User: The target is an Lrp/AsnC ligand binding domain-containing protein from Paracoccaceae, possibly just one domain of it. Where does the starting nanobody sit?

Target sequence: MHCVFVQLRCEPGKTYDVADAIWEREIVSELYSTSGDYDLLMKIYVPDDADIGRFINEKLLDIPGISRSLTTLTFRAF

Starting nanobody: QVQLQESGGGLVQAGGSLRVSCAASGRTISDFLVAWFRQAPGKEREFLAAMDFTGKTKYGDSVRGRFTISRDYAKNSVDLQLDGLRPEDTAVYYCAAVDYVTSELTEGRFAYWGQGTQVTVSS

Predicted structure:
Amino acid sequence: MHCVFVQLRCEPGKTYDVADAIWEREIVSELYSTSGDYDLLMKIYVPDDADIGRFINEKLLDIPGISRSLTTLTFRAF
Amino acid sequence: QVQLQESGGGLVQAGGSLRVSCAASGRTISDFLVAWFRQAPGKEREFLAAMDFTGKTKYGDSVRGRFTISRDYAKNSVDLQLDGLRPEDTAVYYCAAVDYVTSELTEGRFAYWGQGTQVTVSS
Repeated sequence: MHCVFVQLRCEPGKTYDVADAIWEREIVSELYSTSGDYDLLMKIYVPDDADIGRFINEKLLDIPGISRSLTTLTFRAF
Repeated sequence: QVQLQESGGGLVQAGGSLRVSCAASGRTISDFLVAWFRQAPGKEREFLAAMDFTGKTKYGDSVRGRFTISRDYAKNSVDLQLDGLRPEDTAVYYCAAVDYVTSELTEGRFAYWGQGTQVTVSS
């Protein structure tokens, strides 16, 4: 499993709906509401044999209310 | 910082019902992902039910249809209604909370715990 962080910007008023949809998909290790340019921070684990970009897109593809995403790969946990 | 206290445990006959309650102090309980677990002697803590901050719920397979999680805003509590109780349901029932959402509904994901309330179901 590979650890990946995804930040999501949501359409106004949609953040809770997006968070609920993410929880229903059972993919998130940790999901936080955040301040700044993004509204949610998501920690997920991707299978080592999966394409990370495709995995994330397939899990998020049909969630209405996401306007922007930023994926951060990790190399080492300290 | 939130402190959790369970109540409502006791002795009940098989087939009976109890309502256990998890009251929070220090912070509003609806700011958390809240879960109920139970632990029988010599066993690991078993996930029973969870409610997120918008009131959405999930249940463990062993209790689906018998237990119901709900939130009481006036008491600042998350309650678990235990129906159709069996001797196998005898355990200490624990409330737990964490201030993020997770799909991993296991004891290691929760930061805040109550002391537990004993439920004993006699045959």

Advisor: It covers a target helix carrying Y16, A19, D20, W23 and E24, the loop from E26 to V28, and the strand from S29 to Y32. CDR1 and CDR2 face the helix, while CDR3 follows the loop and strand. Numbering is sequential along each chain, without an antibody scheme. All structures and binding changes here are computed, and no measurement confirms them.

User: Round one swaps K to P at position 58 and S to Y at position 103. What happens?

Advisor: In CDR2, K58 touches target W23, hydrogen bonds to its backbone and forms a salt bridge with E26. In CDR3, S103 rests against target E26 and V28 and hydrogen bonds to the backbone of I27 and V28. Computed binding goes down sharply, leaving no reliable pose. Lost charge or added bulk could be responsible.

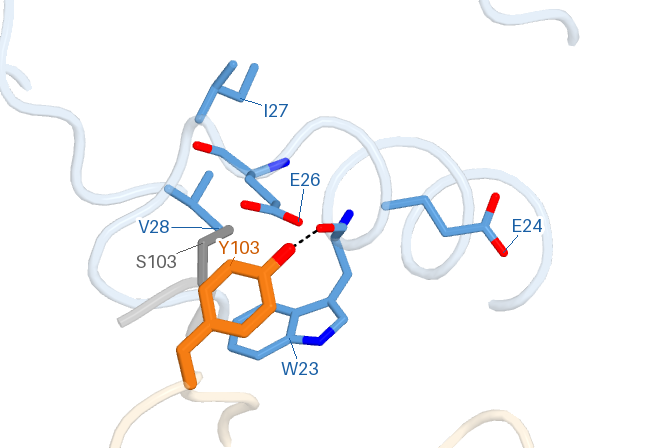
S to Y at position 103 near target W23 and E26 to V28, with the old side chain gray, the new one orange and target residues blue. Here and below, any dashes link polar atoms that lie close in one sampled model; the description keeps to bonds found in a majority of the models.

User: And S to N at position 103?

Advisor: The serine bonds to the backbone of the target loop. Predicted binding is stronger, so N103 enters the baseline. Asparagine keeps those contacts and adds a hydrogen bond to the backbone of target W23, probably because its amide reaches farther. Binder K56 stops packing against target E24.

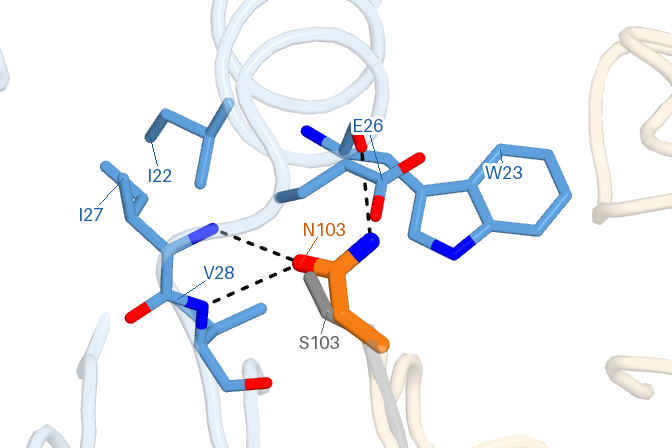
S to N at position 103, with target W23, E26, I27 and V28.

User: What about Y to M at position 100?

Advisor: Y100 in CDR3 lies against target E30 and Y32. The swap is a large predicted loss, and the nanobody has no dependable placement. A flexible methionine may be a poor substitute for a flat ring with a polar tip.

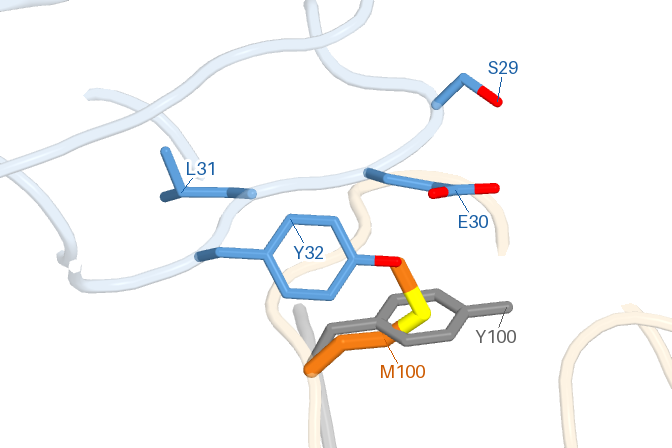
Y to M at position 100, overlaid on the baseline pose near target E30 and Y32.

User: N to I at position 103?

Advisor: N103 hydrogen bonds to the backbone of target W23, I27 and V28. The modelled interaction gets much weaker, with no trustworthy pose. Isoleucine's side chain cannot hydrogen bond, which likely leaves those backbone groups unsatisfied.

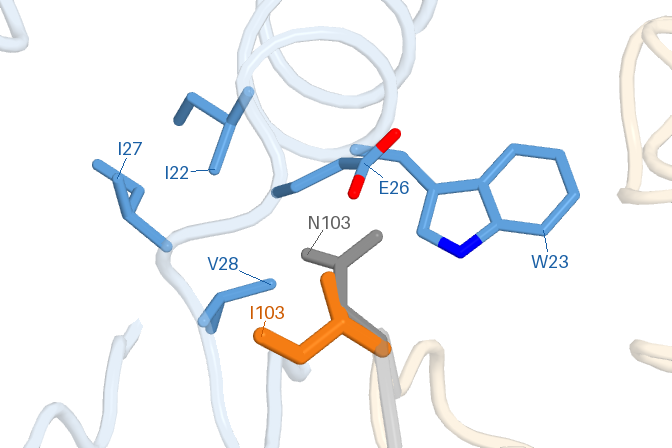
N to I at position 103, beside target W23 and E26 to V28.

User: How about Y to R at position 100 with V to L at position 101?

Advisor: Y100 touches target E30 and Y32, while V101 touches W23 and L31 and pairs backbone to backbone with L31. Predicted binding is weaker. The new residues keep these contacts and leucine also reaches target A19, so the contacts don't explain the drop, and neither swap can be singled out.

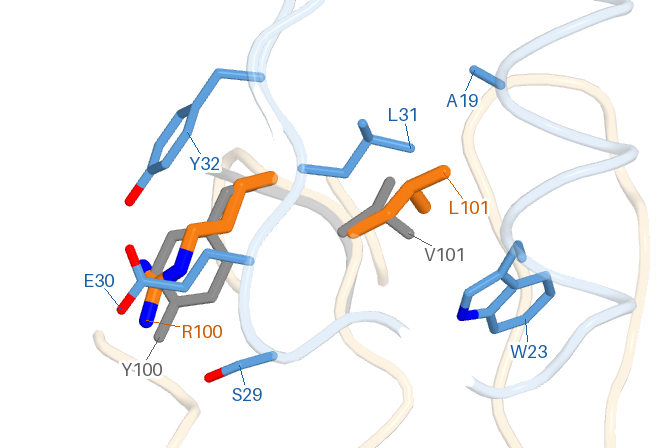
Y to R at position 100 and V to L at position 101, with target A19, W23 and E30 to Y32.

User: L to G at position 33?

Advisor: L33 in CDR1 leans on target W23. This swap is computed to be strongly unfavorable, and the pose becomes uncertain. Removing the side chain presumably strips hydrophobic cover from the tryptophan and may loosen the nanobody locally.

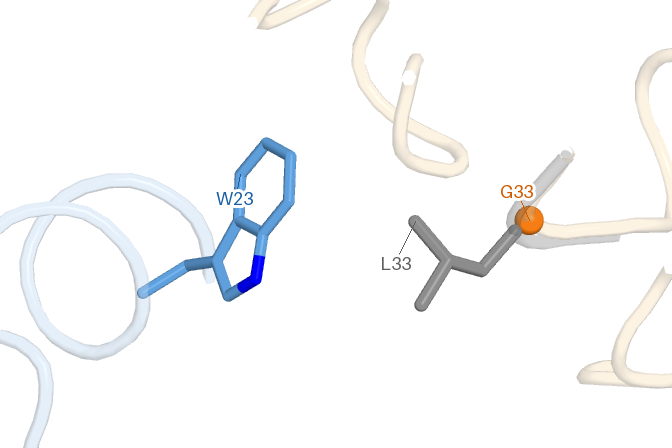
L to G at position 33, superimposed on the baseline pose beside target W23.

User: Y to L at position 100, together with T to S at position 102?

Advisor: Y100 meets target E30 and Y32. T102 hydrogen bonds to target W23 through its own backbone, and also to the backbone of S29. Computed binding falls steeply, with no reliable pose. Serine keeps the hydroxyl whereas leucine loses the ring, but this round cannot separate their effects.

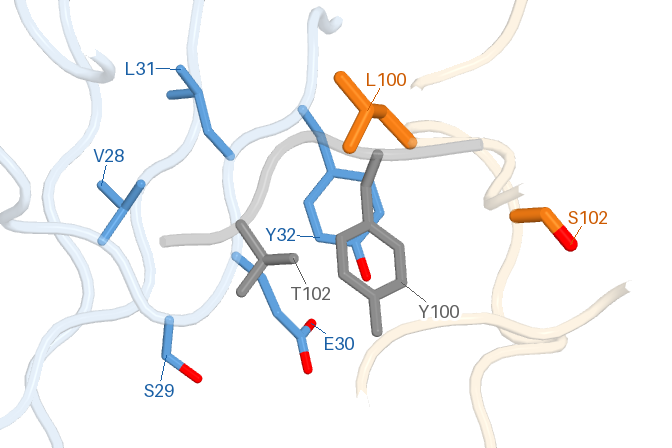
Y to L at position 100 and T to S at position 102, overlaid on the baseline pose along target V28 to Y32.

User: What does N to Y at position 103 do?

Advisor: N103 nestles against target E26 and V28 amid backbone hydrogen bonds. The result is a large predicted loss, without a credible pose. Tyrosine is probably too big for a spot that accepts serine and asparagine, which may also account for round one.

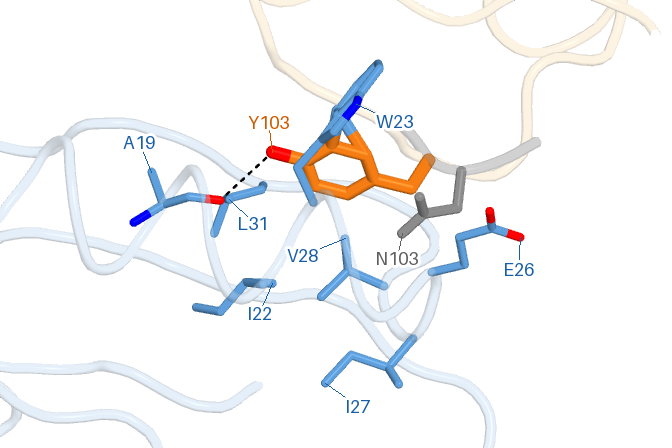
N to Y at position 103, with target I22, W23, E26 to V28 and L31.

User: V to F at position 101?

Advisor: V101 sits against target W23 and L31. Predicted binding is much weaker. Phenylalanine keeps both contacts and the backbone pairing, and adds target A19, so no lost contact explains this. The larger side chain may strain a snug fit.

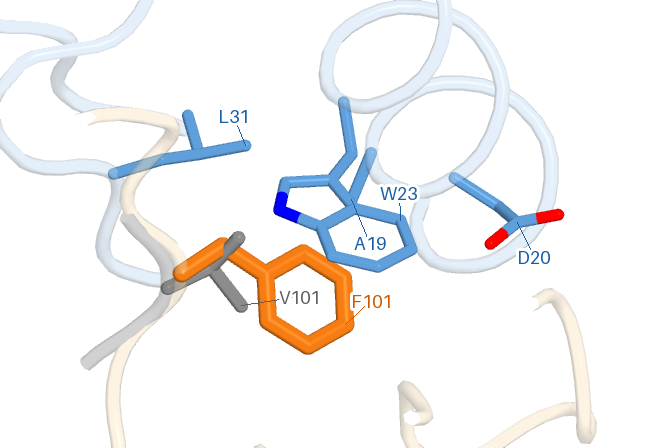
V to F at position 101, among target A19, D20, W23 and L31.

User: T to D at position 102?

Advisor: T102 bonds to target W23 and the S29 backbone. The modelled interaction gets far weaker, and no pose is convincing. Aspartate likely suffers by replacing a hydrogen bond donor with a negative charge against an already acidic surface.

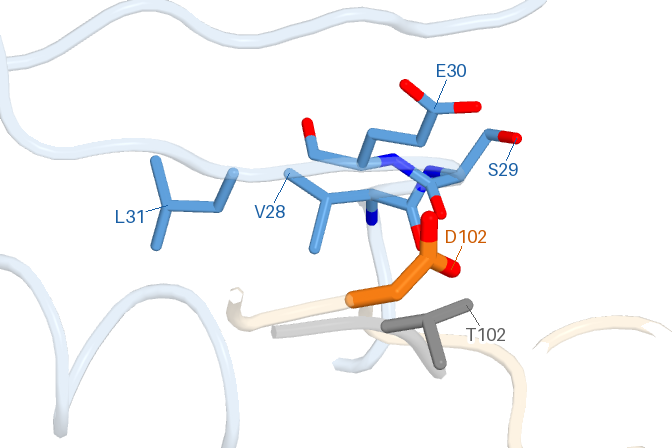
T to D at position 102, placed on the baseline pose near target V28 to L31.

User: And Y to L at position 100 alone?

Advisor: Y100 covers target E30 and Y32. Computed binding goes down heavily, again without a dependable pose, so leucine is enough to produce a loss like the one seen alongside S102. With methionine, this suggests that hydrophobicity is insufficient here. Tyrosine and arginine, which both retain the contacts, share a flat group and a polar end.

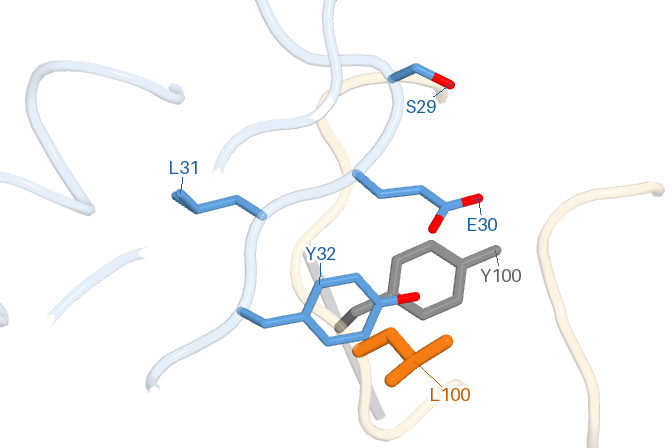
Y to L at position 100, overlaid on the baseline pose beside target E30 and Y32.

User: A to V at position 50 plus E to G at position 104?

Advisor: A50 in CDR2 touches target W23, and E104 in CDR3 touches and hydrogen bonds to target S29. The pair is computed to be highly unfavorable, leaving the placement unresolved. Valine might crowd the tryptophan, or glycine might make CDR3 too flexible.

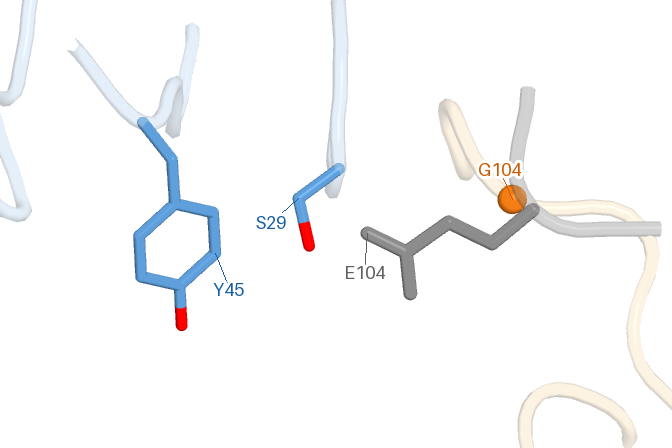
E to G at position 104, superimposed on the baseline pose with target S29 and Y45.

User: K to L at position 58 with R to N at position 109?

Advisor: K58 contacts target W23 and forms a salt bridge with E26. R109 in CDR3 bonds to target S29 and forms a salt bridge with E30. The modelled interaction gets weaker. L58 only rests on W23 and N109 has no lasting target contact, although binder K56 packs against E24 again. The missing salt bridges are a likely cause, but each one's share is unknown.

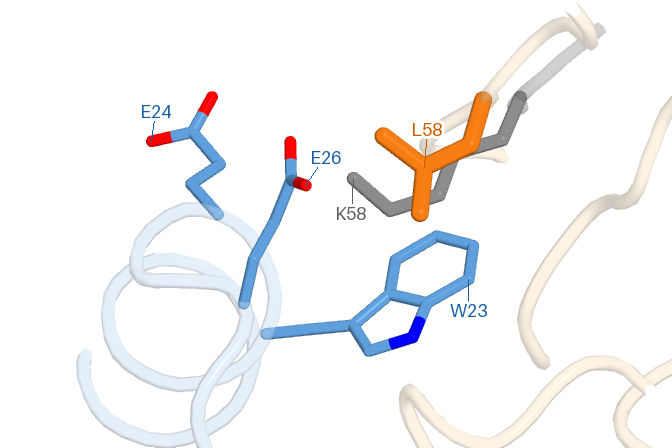
K to L at position 58, near target W23, E24 and E26.

User: D to E at position 99 and T to I at position 106?

Advisor: Neither CDR3 residue touches the target consistently. The pair gives a predicted gain, and both swaps join N103 in the baseline. E99 and I106 make no persistent target contact either, so contacts offer no explanation. One or both may help shape CDR3.

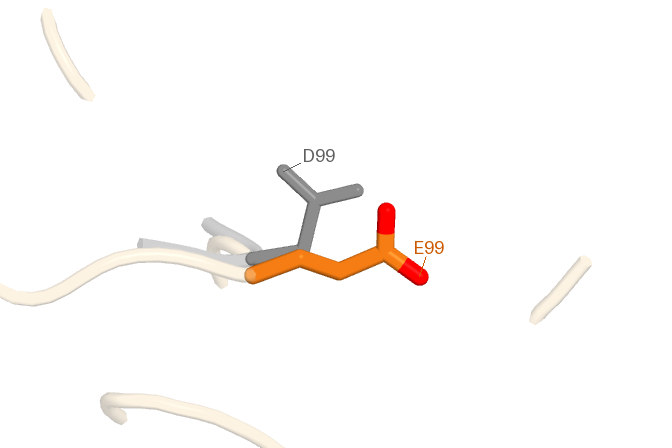
D to E at position 99, with no target residue close enough to be drawn.

User: K to R at position 58?

Advisor: In this baseline, K58 lies on target W23 and forms a salt bridge with E26. Predicted binding is far weaker. Arginine keeps both contacts, packs against E26 and bonds to the W23 backbone, but a hydrogen bond that binder N103 makes to E26 in the baseline disappears. The broader arginine may disturb that arrangement, though this is a small change for such a drop.

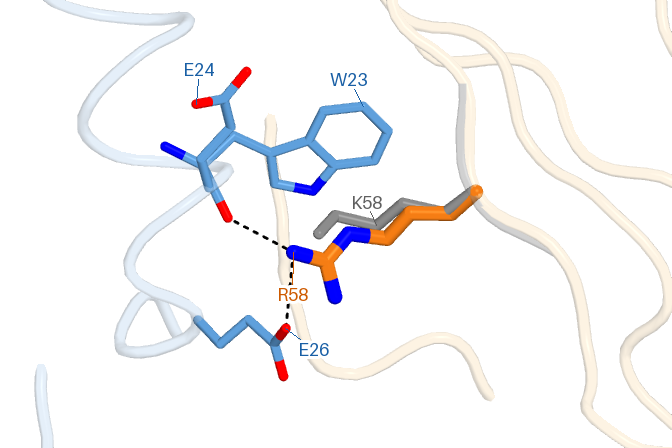
K to R at position 58, with target W23, E24 and E26.

User: D to M at position 52?

Advisor: D52 in CDR2 touches target W23 and sits close to target D20, another negative charge. Computed binding goes up, and M52 is carried into the baseline. Methionine lies against A19 and W23, probably relieving repulsion while adding hydrophobic contact. Elsewhere, binder R109 gains a hydrogen bond to target S29 as E104 lets go of it.

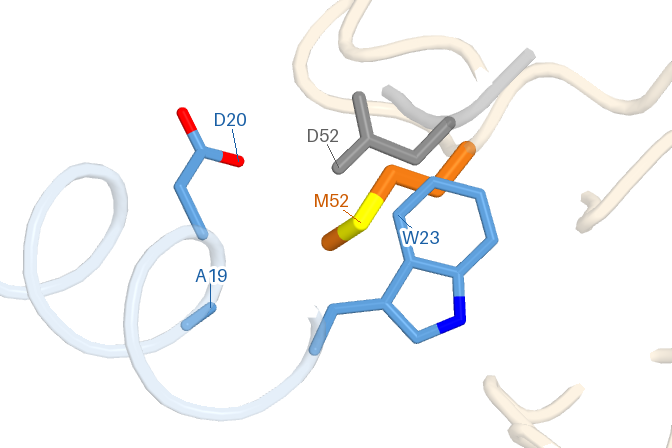
D to M at position 52, beside target A19, D20 and W23.

User: V to R at position 101?

Advisor: V101 fits against target W23 and L31, its backbone paired with L31. The swap brings a large predicted loss and no reliable pose. A long, charged side chain probably suits this tight hydrophobic spot poorly.

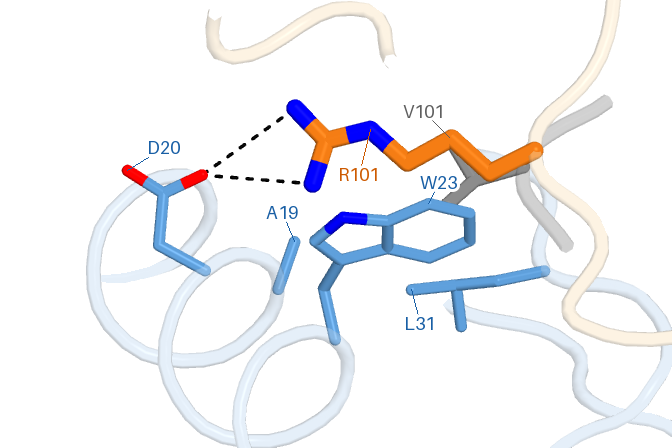
V to R at position 101, near target A19, D20, W23 and L31.

User: Which design comes out best overall?

Advisor: The one carrying D to M at position 52, D to E at position 99, S to N at position 103 and T to I at position 106. Its predicted binding is much stronger than the starting nanobody's, and its interface is modelled with confidence.

Final nanobody: QVQLQESGGGLVQAGGSLRVSCAASGRTISDFLVAWFRQAPGKEREFLAAMMFTGKTKYGDSVRGRFTISRDYAKNSVDLQLDGLRPEDTAVYYCAAVEYVTNELIEGRFAYWGQGTQVTVSS

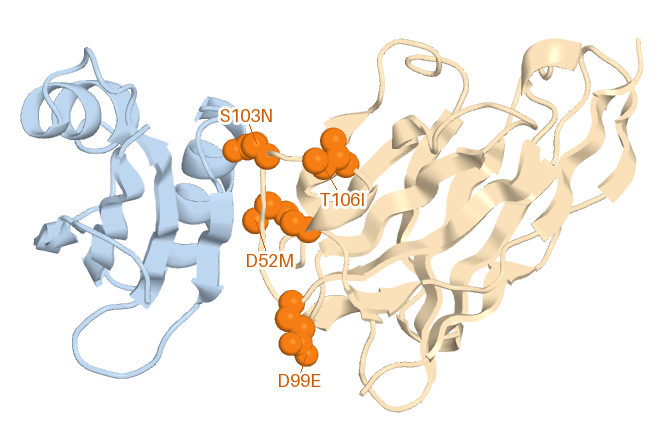
The final complex, with the target pale blue, the nanobody pale orange and side chains that differ from the start as orange spheres.

User: So what does this target want from a binder?

Advisor: The predictions favor nonpolar cover around target W23, supplied by binder L33, A50, M52 and a compact V101. Along the target's loop and strand, they favor backbone pairing at binder positions 101 and 103, threonine at 102, a small polar side chain at 103, preferably asparagine, and tyrosine at 100.

Around the acidic rim, the favored design pairs binder K56, K58 and R109 with target E24, E26 and E30, respectively, and T54 hydrogen bonds to D20. It also keeps E99 and I106, whose computed benefit is known only as a pair.

The predictions argue against negative charge at binder positions 52 and 102, glycine at 33, methionine or leucine at 100, bulk or charge at 101, and nonpolar or large side chains at 103. Even arginine in place of lysine at 58 is computed to be unfavorable, so side-chain shape appears to matter alongside charge.